# A helical minibinder against a DUF4224 protein

The target was a DUF4224 domain-containing protein from Pseudomonadota, possibly a single domain of it.

Target sequence: MALQSETLTSEELTVITGGSRRKDQVDWLKSNHWIYHTTRAGDPVVGRLYARLKLSGINPGKLAGSGGWDMDLEKVR

Starting binder: SNESPEDAEDVLELILAELGKVRSVVISLKAQGKKEALAQLRADHREIGPDIRADLDATPGFEKLKARIRAAIDEVQAMLDSQ

Predicted structure:
């Protein structure tokens, strides 16, 4: 779909998490303290800019100022 | 799927919120003098920004929200380019 360039693809998530199943990807993200969201269908969603910063060793949640990177989930859902 | 209006709106809101967080990160990195991290973020934003715009152009509806996203892309780009 047209919006995939802003979020990680399922293939990119498979590489990062080591799992291709939704549950395995979510479990890895939780265990590794990544910030992620879920669609209504339950698929994990990770922002591409967040992921690039996280993988480069920058702590984007700490650097995003007051409230960190923890997005207001009411606005997403 | 992205064909659902509610799913598309959720992703658009996520993109807008993420750009706001990137803006805050740019401010923090400038304050800390982290020039290498800023250069990497600038390169990443330059790579991703046009792709976001193309995705917005390909997504029907949500014109006000899409306009806010385009403005946010421009603002973050200007901040990264100004130093």
């Amino acid at each position: 779909m047209a919006l995939q360039s802003e979020t990680l693809t399922s293939e990119e998530l498979t590489v990062i998490t080591g799992g291709s199943r939704r549950k395995d990807q979510v479990d890895w993200l939780k265990s590794n303290h990544w910030i992620y969201h879920t669609t209504r269908a339950g698929d994990p969603v990770v922002g591409r800019l967040y992921a690039r910063l996280k993988l480069s060793g920058i702590n984007p949640g700490k650097l995003a100022g007051s409230g960190g990177w923890d997005m207001d989930l009411e606005k997403v859902r | 799927s992205n064909e659902s209006p509610e799913d598309a709106e959720d992703v658009l809101e996520l993109i807008l919120a993420e750009l706001g967080k990137v803006r805050s990160v740019v401010i923090s990195l400038k304050a800390q003098g982290k020039k290498e991290a800023l250069a990497q973020l600038r390169a990443d934003h330059r790579e991703i920004g046009p792709d976001i715009r193309a995705d917005l152009d390909a997504t029907p509806g949500f014109e006000k929200l899409k306009a806010r996203i385009r403005a946010a892309i421009d603002e973050v780009q200007a901040m990264l380019d100004s130093q």

The target site combined a helical surface (Arg48, Leu49, Tyr50, Arg52, Leu53), strand residues (His37, Thr39, Val45) and loops bearing Glu6, Ile35, Arg40 and Arg77. All structures and binding effects described here were computed, not measured. Each variant of the 83-residue binder was made from, and compared with, the incumbent, the best design so far.

## Side chains along both binder helices

The first variant carried Asp55Arg, a charge reversal in helix 2. The starting design had no reliable bound model, so its residues had no assignable partners. Predicted affinity decreased. The variant could not be placed either, leaving the result unexplained.

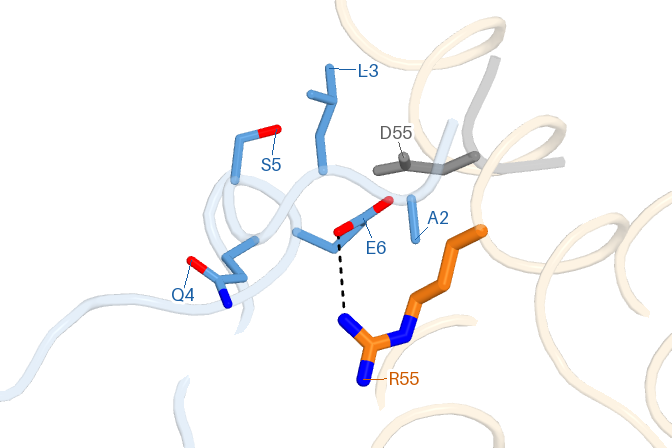
Asp55Arg near target Ser5 and Glu6, with the old side chain gray, the new one orange and target residues blue. Each close-up shows one of several predicted models, with close polar atoms joined by dashes; the text counts only contacts that most of the models share.

Leu19Lys, Lys21Asn and Leu29Val moved a positive charge along helix 1 and shortened a hydrophobic side chain. This variant underperformed in silico, with no dependable contacts to say why.

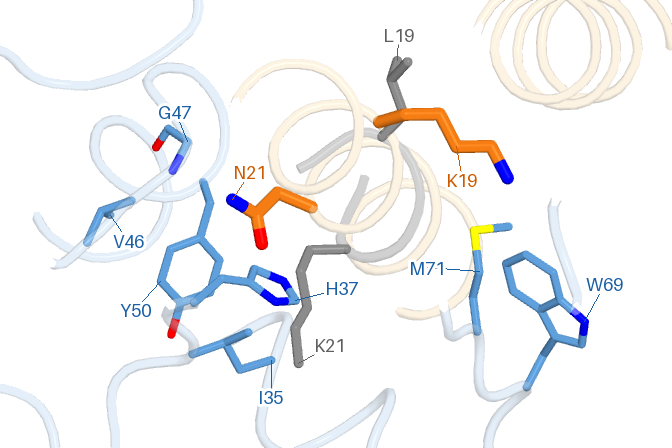
Lys21Asn and Leu19Lys near target Ile35 and Tyr50, with the old binder laid onto the new pose.

Asp51Leu exchanged an acid in helix 2 for a hydrophobic residue. The result was a poorer predicted binder whose position on the target remained uncertain.

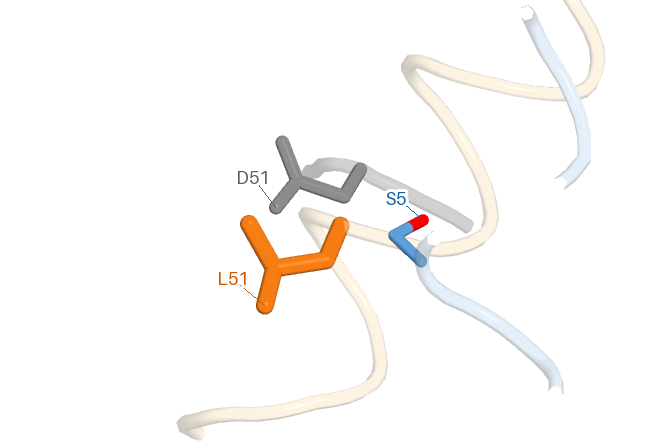
Asp51Leu near target Ser5.

Lys21His put a ring on helix 1, while Thr59Val removed a hydroxyl from a binder loop. Predicted affinity fell, again without an interpretable complex.

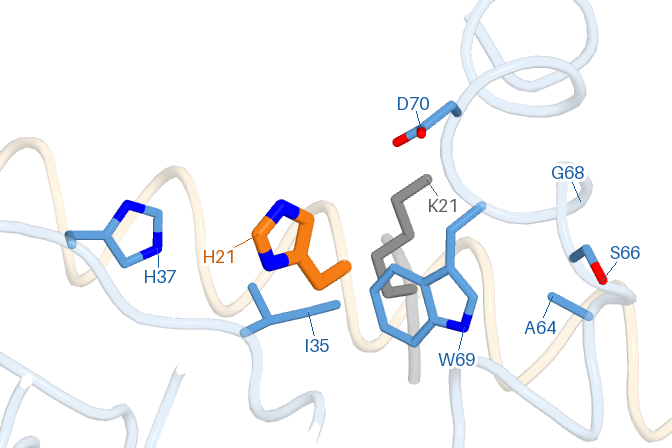
Lys21His near target Ile35, His37 and Trp69.

Leu14Ile and Lys21Ala reshaped one helix 1 side chain and truncated another. The pair underperformed the start in silico and yielded no trustworthy contacts.

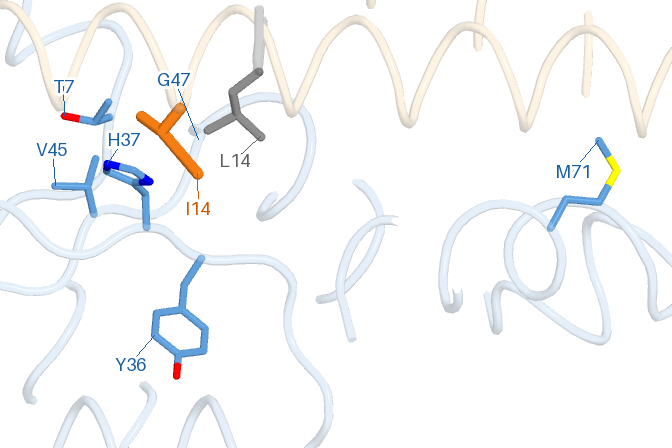
Leu14Ile near target Tyr36, His37 and Val45.

Lys21Val, Ser28Ala and Asp51Leu replaced three polar side chains with nonpolar ones. Predicted affinity increased greatly, and this variant became the incumbent. In the now well-defined complex, binder Val21 lay against target Tyr50 and Pro60, Ala28 grazed target Leu73, and Leu51 brushed target Ser5 and Glu6. Valine plausibly suited that nonpolar patch better than lysine, asparagine, histidine or the smaller alanine. Its contribution was never isolated, however, and Asp51Leu alone had been unfavorable, so the credit belonged to the combination.

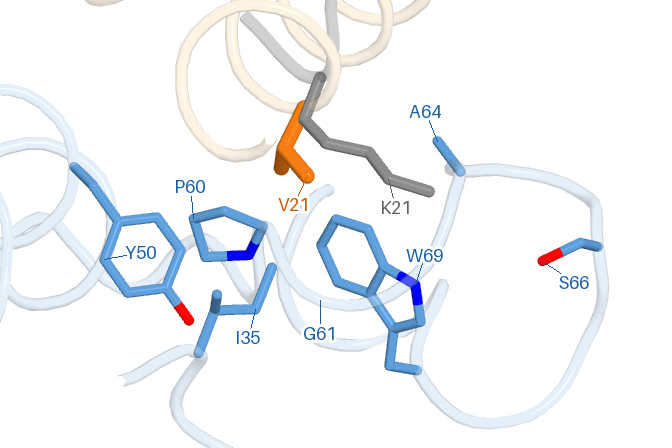
Lys21Val near target Ile35, Tyr50 and Pro60.

## The target's nonpolar surfaces and their borders

Leu14Ser came with Thr59Val. Binder Leu14 had nestled against target Ile35, Tyr36 and Val45, whereas Thr59 scarcely reached target Ala2. The variant was a far poorer predicted binder and lost its defined placement. A small, polar serine probably could not cover the leucine's patch, although Thr59Val may have contributed.

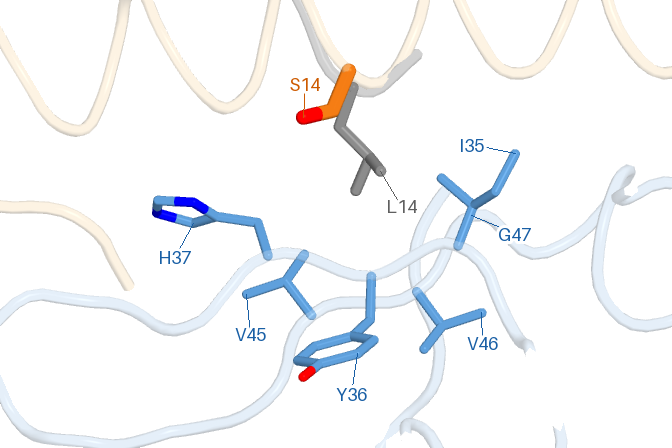
Leu14Ser near target Ile35, Tyr36 and Val45, with the variant laid onto the earlier design's pose.

Gln32Glu altered a helix 1 residue that had rested on target Leu73. Predicted affinity decreased. The glutamate kept no consistent contact, perhaps because a charge is harder to remove from water than a neutral amide of similar shape.

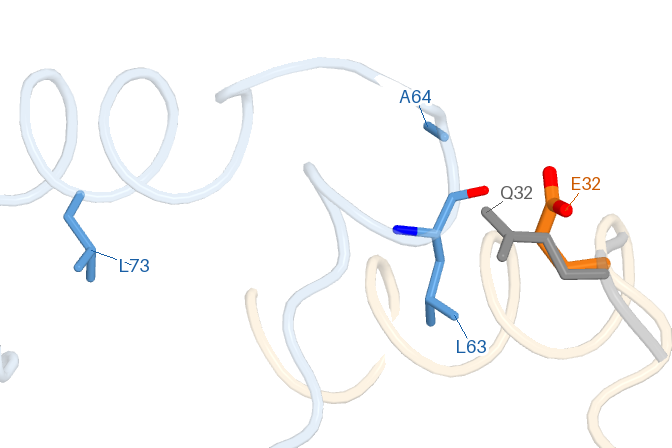
Gln32Glu near target Leu63, Ala64 and Leu73.

Leu41Ala trimmed the helix 2 side chain that had met target Leu53. It underperformed by a wide margin in silico, and no reliable complex remained. This single mutation suggested that the leucine pairing was a hydrophobic anchor.

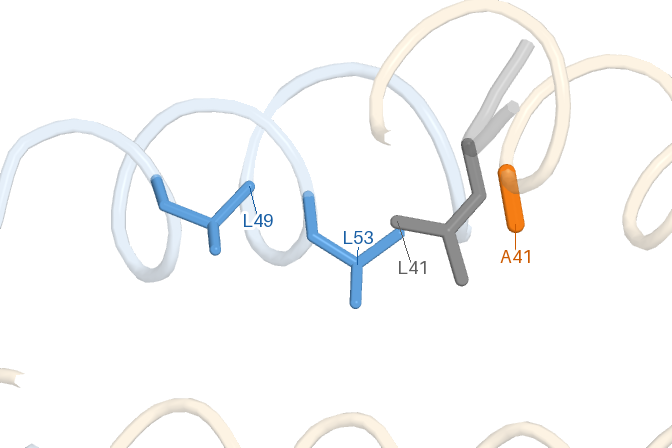
Leu41Ala near target Leu49 and Leu53.

Ile15His changed a residue that had only skimmed target Glu6, Thr7 and Gly47. It strongly outperformed the incumbent in silico and was carried forward. The histidine itself made only glancing contact with target Glu6 and Thr7. Elsewhere, binder Asp7 gained a hydrogen bond to target His37 and Leu51 settled against target Glu6, while some packing against target Leu3 and Val45 disappeared. Histidine may have suited this polar border better, but its own contacts hardly explained so large a gain.

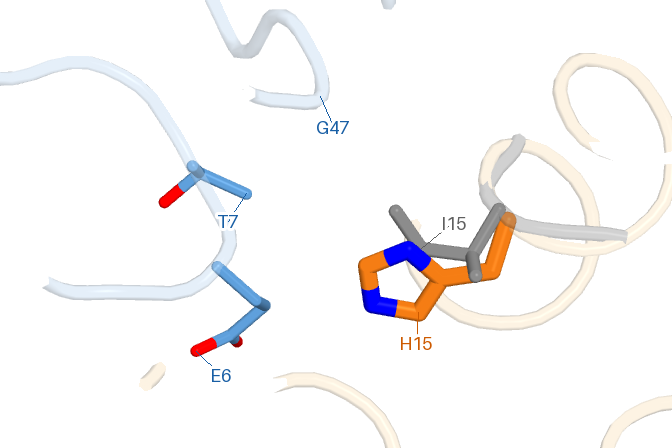
Ile15His near target Glu6, Thr7 and Gly47.

Leu14Phe enlarged the residue seated on target Ile35, Tyr36 and Val45, and Leu19Glu charged one at the fringe of target Leu49. Predicted affinity dropped sharply, and the binding mode became uncertain. Either a crowded ring or an acid beside a nonpolar surface could have been responsible.

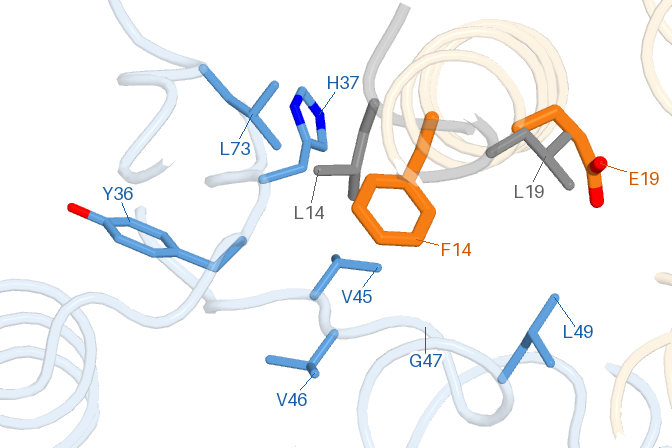
Leu14Phe and Leu19Glu near target Tyr36, Val45 and Leu49.

## Around the target's arginines and Glu6

Glu18Val, Val22Tyr and Asp44Glu were tried together. Binder Glu18 had hydrogen-bonded to the backbone of target Gly47 and leaned on Tyr50. Binder Val22 had touched target Leu49, and Asp44 had formed a salt bridge with target Arg52. A much poorer predicted binder resulted, with no dependable pose. Valine could not supply that side-chain hydrogen bond, and the other two replacements may have been too large, but these effects were inseparable.

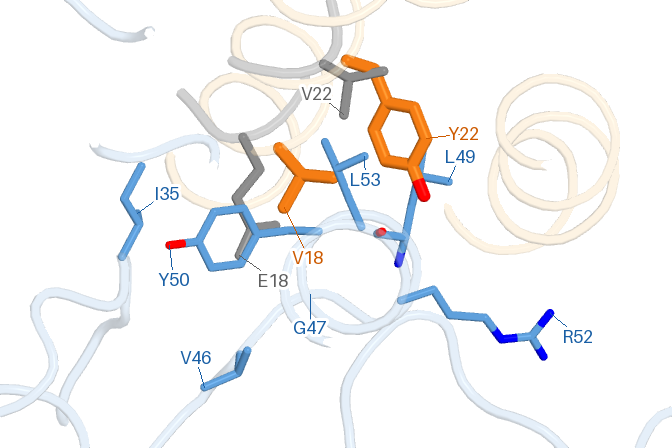
Glu18Val and Val22Tyr near target Gly47, Leu49 and Tyr50, with the variant laid onto the earlier design's pose.

The next variant combined Glu6Asp, Asp44Lys and Ile48Trp. The binder's Glu6 had contacted target Arg40, its Asp44 had paired with target Arg52, and its Ile48 had sat among target Arg48, Leu49 and Arg52. Predicted affinity decreased steeply, and the binder could not be placed reliably. Repulsion between lysine and arginine and crowding by tryptophan were both plausible causes.

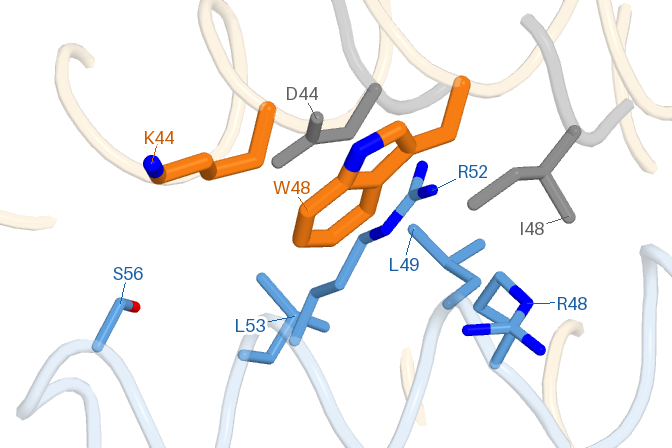
Ile48Trp and Asp44Lys near target Arg48, Leu49 and Arg52.

Asp7Gln neutralized a residue that had hydrogen-bonded to target His37, lain against target Thr39, and held target Arg40 through both a backbone hydrogen bond and a salt bridge. The variant underperformed heavily in silico. Glutamine retained only the contact with target Thr39, and the binder shifted, losing its Asp10 salt bridge to target Arg40 and some packing on target Ile58 and Pro60. The short acid apparently helped keep helix 1 aligned.

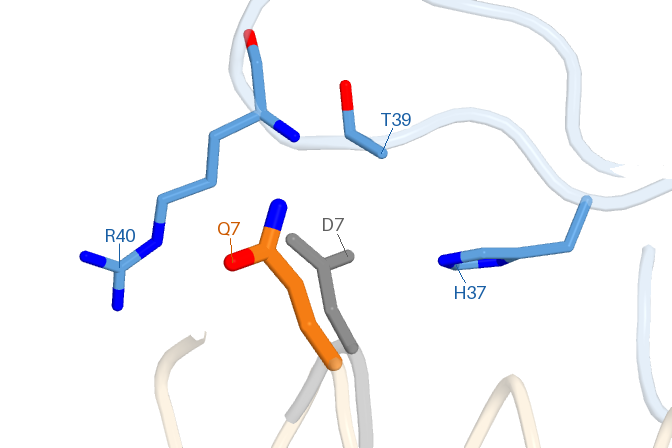
Asp7Gln near target His37, Thr39 and Arg40.

Asp10Thr was paired with Asp55Arg. Binder Asp10 had touched target His37 and bridged to Arg40, while binder Asp55 had sat against the like-charged target Glu6. Predicted affinity increased, and both mutations entered the incumbent. Thr10 still met target His37, Arg55 formed a salt bridge with target Glu6, and binder His15 hydrogen-bonded to that same glutamate. Binder Leu14 also reached target His37 and Val46. In exchange, binder positions 7 and 10 lost their salt bridges to target Arg40, and Asp7 its hydrogen bond to target His37. Turning repulsion into attraction may have helped, but Asp55Arg alone had been unfavorable in the start, so any benefit seemed to depend on the surrounding sequence.

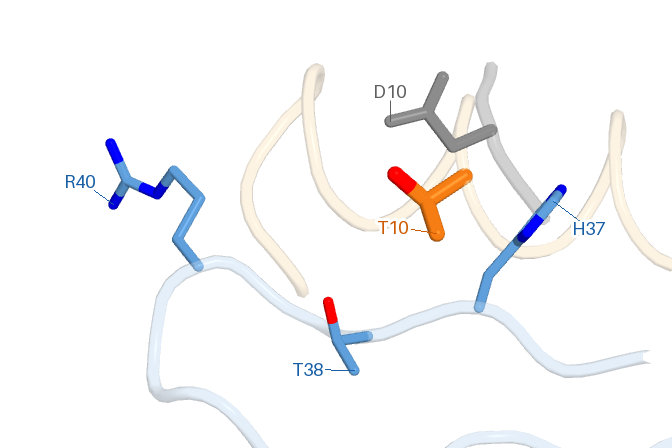
Asp10Thr near target His37, Thr38 and Arg40.

## The center of the interface

Val11Phe, Glu18Trp and Val25Trp added aromatic bulk to helix 1. Val11 had lightly touched target Glu6, Thr7 and Val45; Glu18 had engaged target Ile35, Tyr50 and the Gly47 backbone; and Val25 had fitted against target Leu53, Pro60 and Leu63. This was a far poorer predicted binder. The rings all found partners, and Trp18 hydrogen-bonded to the backbone of target Ile35. However, the binder moved, picking up target Trp69. Its Asp7 regained a salt bridge to target Arg40 but lost that residue's backbone and target Thr39. The added bulk probably displaced the helix from a better fit.

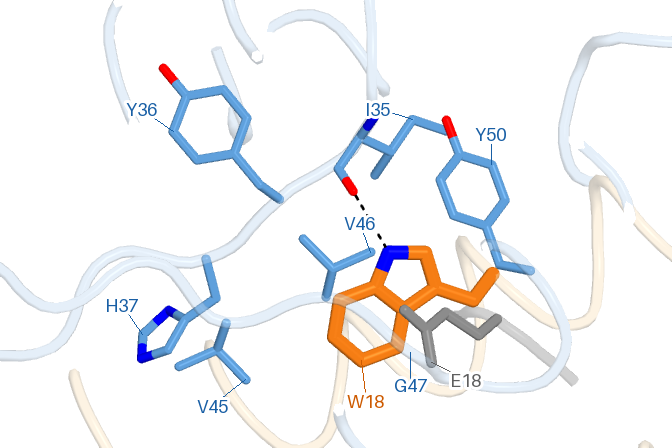
Glu18Trp near target Ile35, Gly47 and Tyr50.

Ile48Ala shortened the side chain lying across target Arg48, Leu49 and Arg52. Predicted affinity declined. Alanine reached only target Leu49, suggesting that contact with the arginines' hydrocarbon stems had been useful.

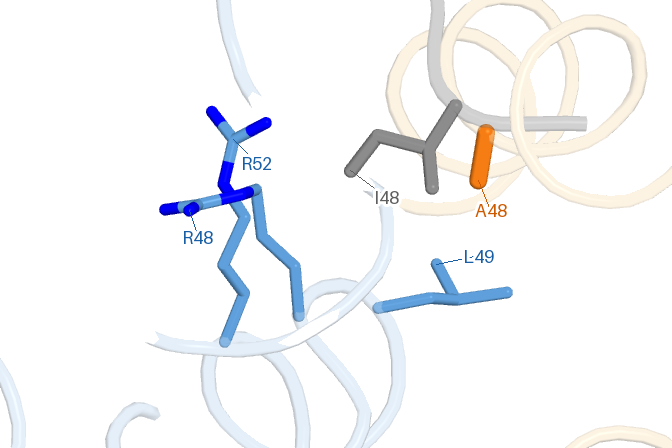
Ile48Ala near target Arg48, Leu49 and Arg52.

Glu18Ala, Leu41Val and Ile48Val shrank the binder's partners for, respectively, target Ile35, Gly47 and Tyr50; target Leu53; and target Arg48, Leu49 and Arg52. In silico, the variant greatly underperformed. On the target, the alanine kept only Tyr50, the first valine scarcely reached Leu53, and the second lost Arg52. Looser packing and the missing backbone hydrogen bond likely added up, in unknown proportions.

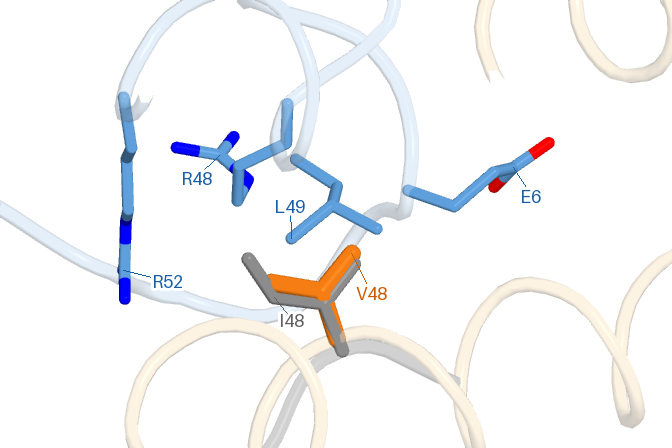
Ile48Val near target Arg48, Leu49 and Arg52.

## The whole interface

The best design was the variant that added Asp10Thr and Asp55Arg to Ile15His, Lys21Val, Ser28Ala and Asp51Leu. It was a far better predicted binder than the start, with a confidently modelled interface.

Final sequence: SNESPEDAETVLELHLAELGVVRSVVIALKAQGKKEALAQLRADHREIGPLIRARLDATPGFEKLKARIRAAIDEVQAMLDSQ

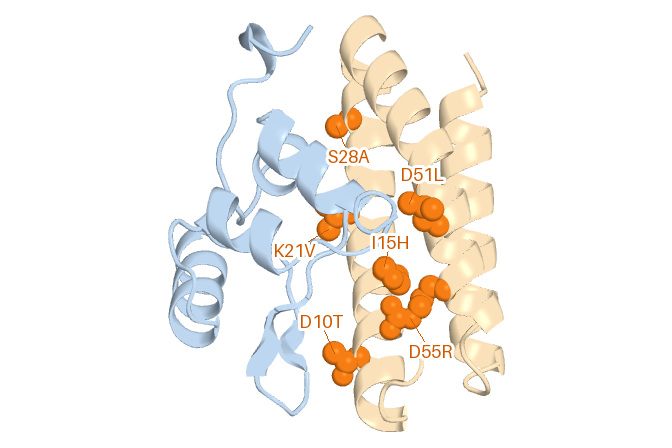
The final complex, with the target pale blue, the binder pale orange and side chains that differ from the start as orange spheres.

The predictions favored a core of medium-sized aliphatic side chains on the binder: Leu14 against target Ile35, Tyr36 and Val45; Val21 against target Tyr50 and Pro60; Val25 and Leu41 against target Leu53; and Val22 and Ile48 against target Leu49.

Around that core, they favored matched polar partners. Binder Asp7 and Glu18 hydrogen-bonded to the target backbone at Arg40 and Gly47. Binder Asp44 and Glu47 paired with target Arg52, His15 and Arg55 engaged target Glu6, and neutral Gln32 met target Leu73. Binder Lys34, Glu36 and Ala37 held the target's C-terminal end, though none was varied.

The predictions disfavored shrinking binder positions 41 or 48, replacing Asp7 with glutamine, or placing an acid at 32. Variants that put large aromatics in the core also fared poorly, although each carried several mutations.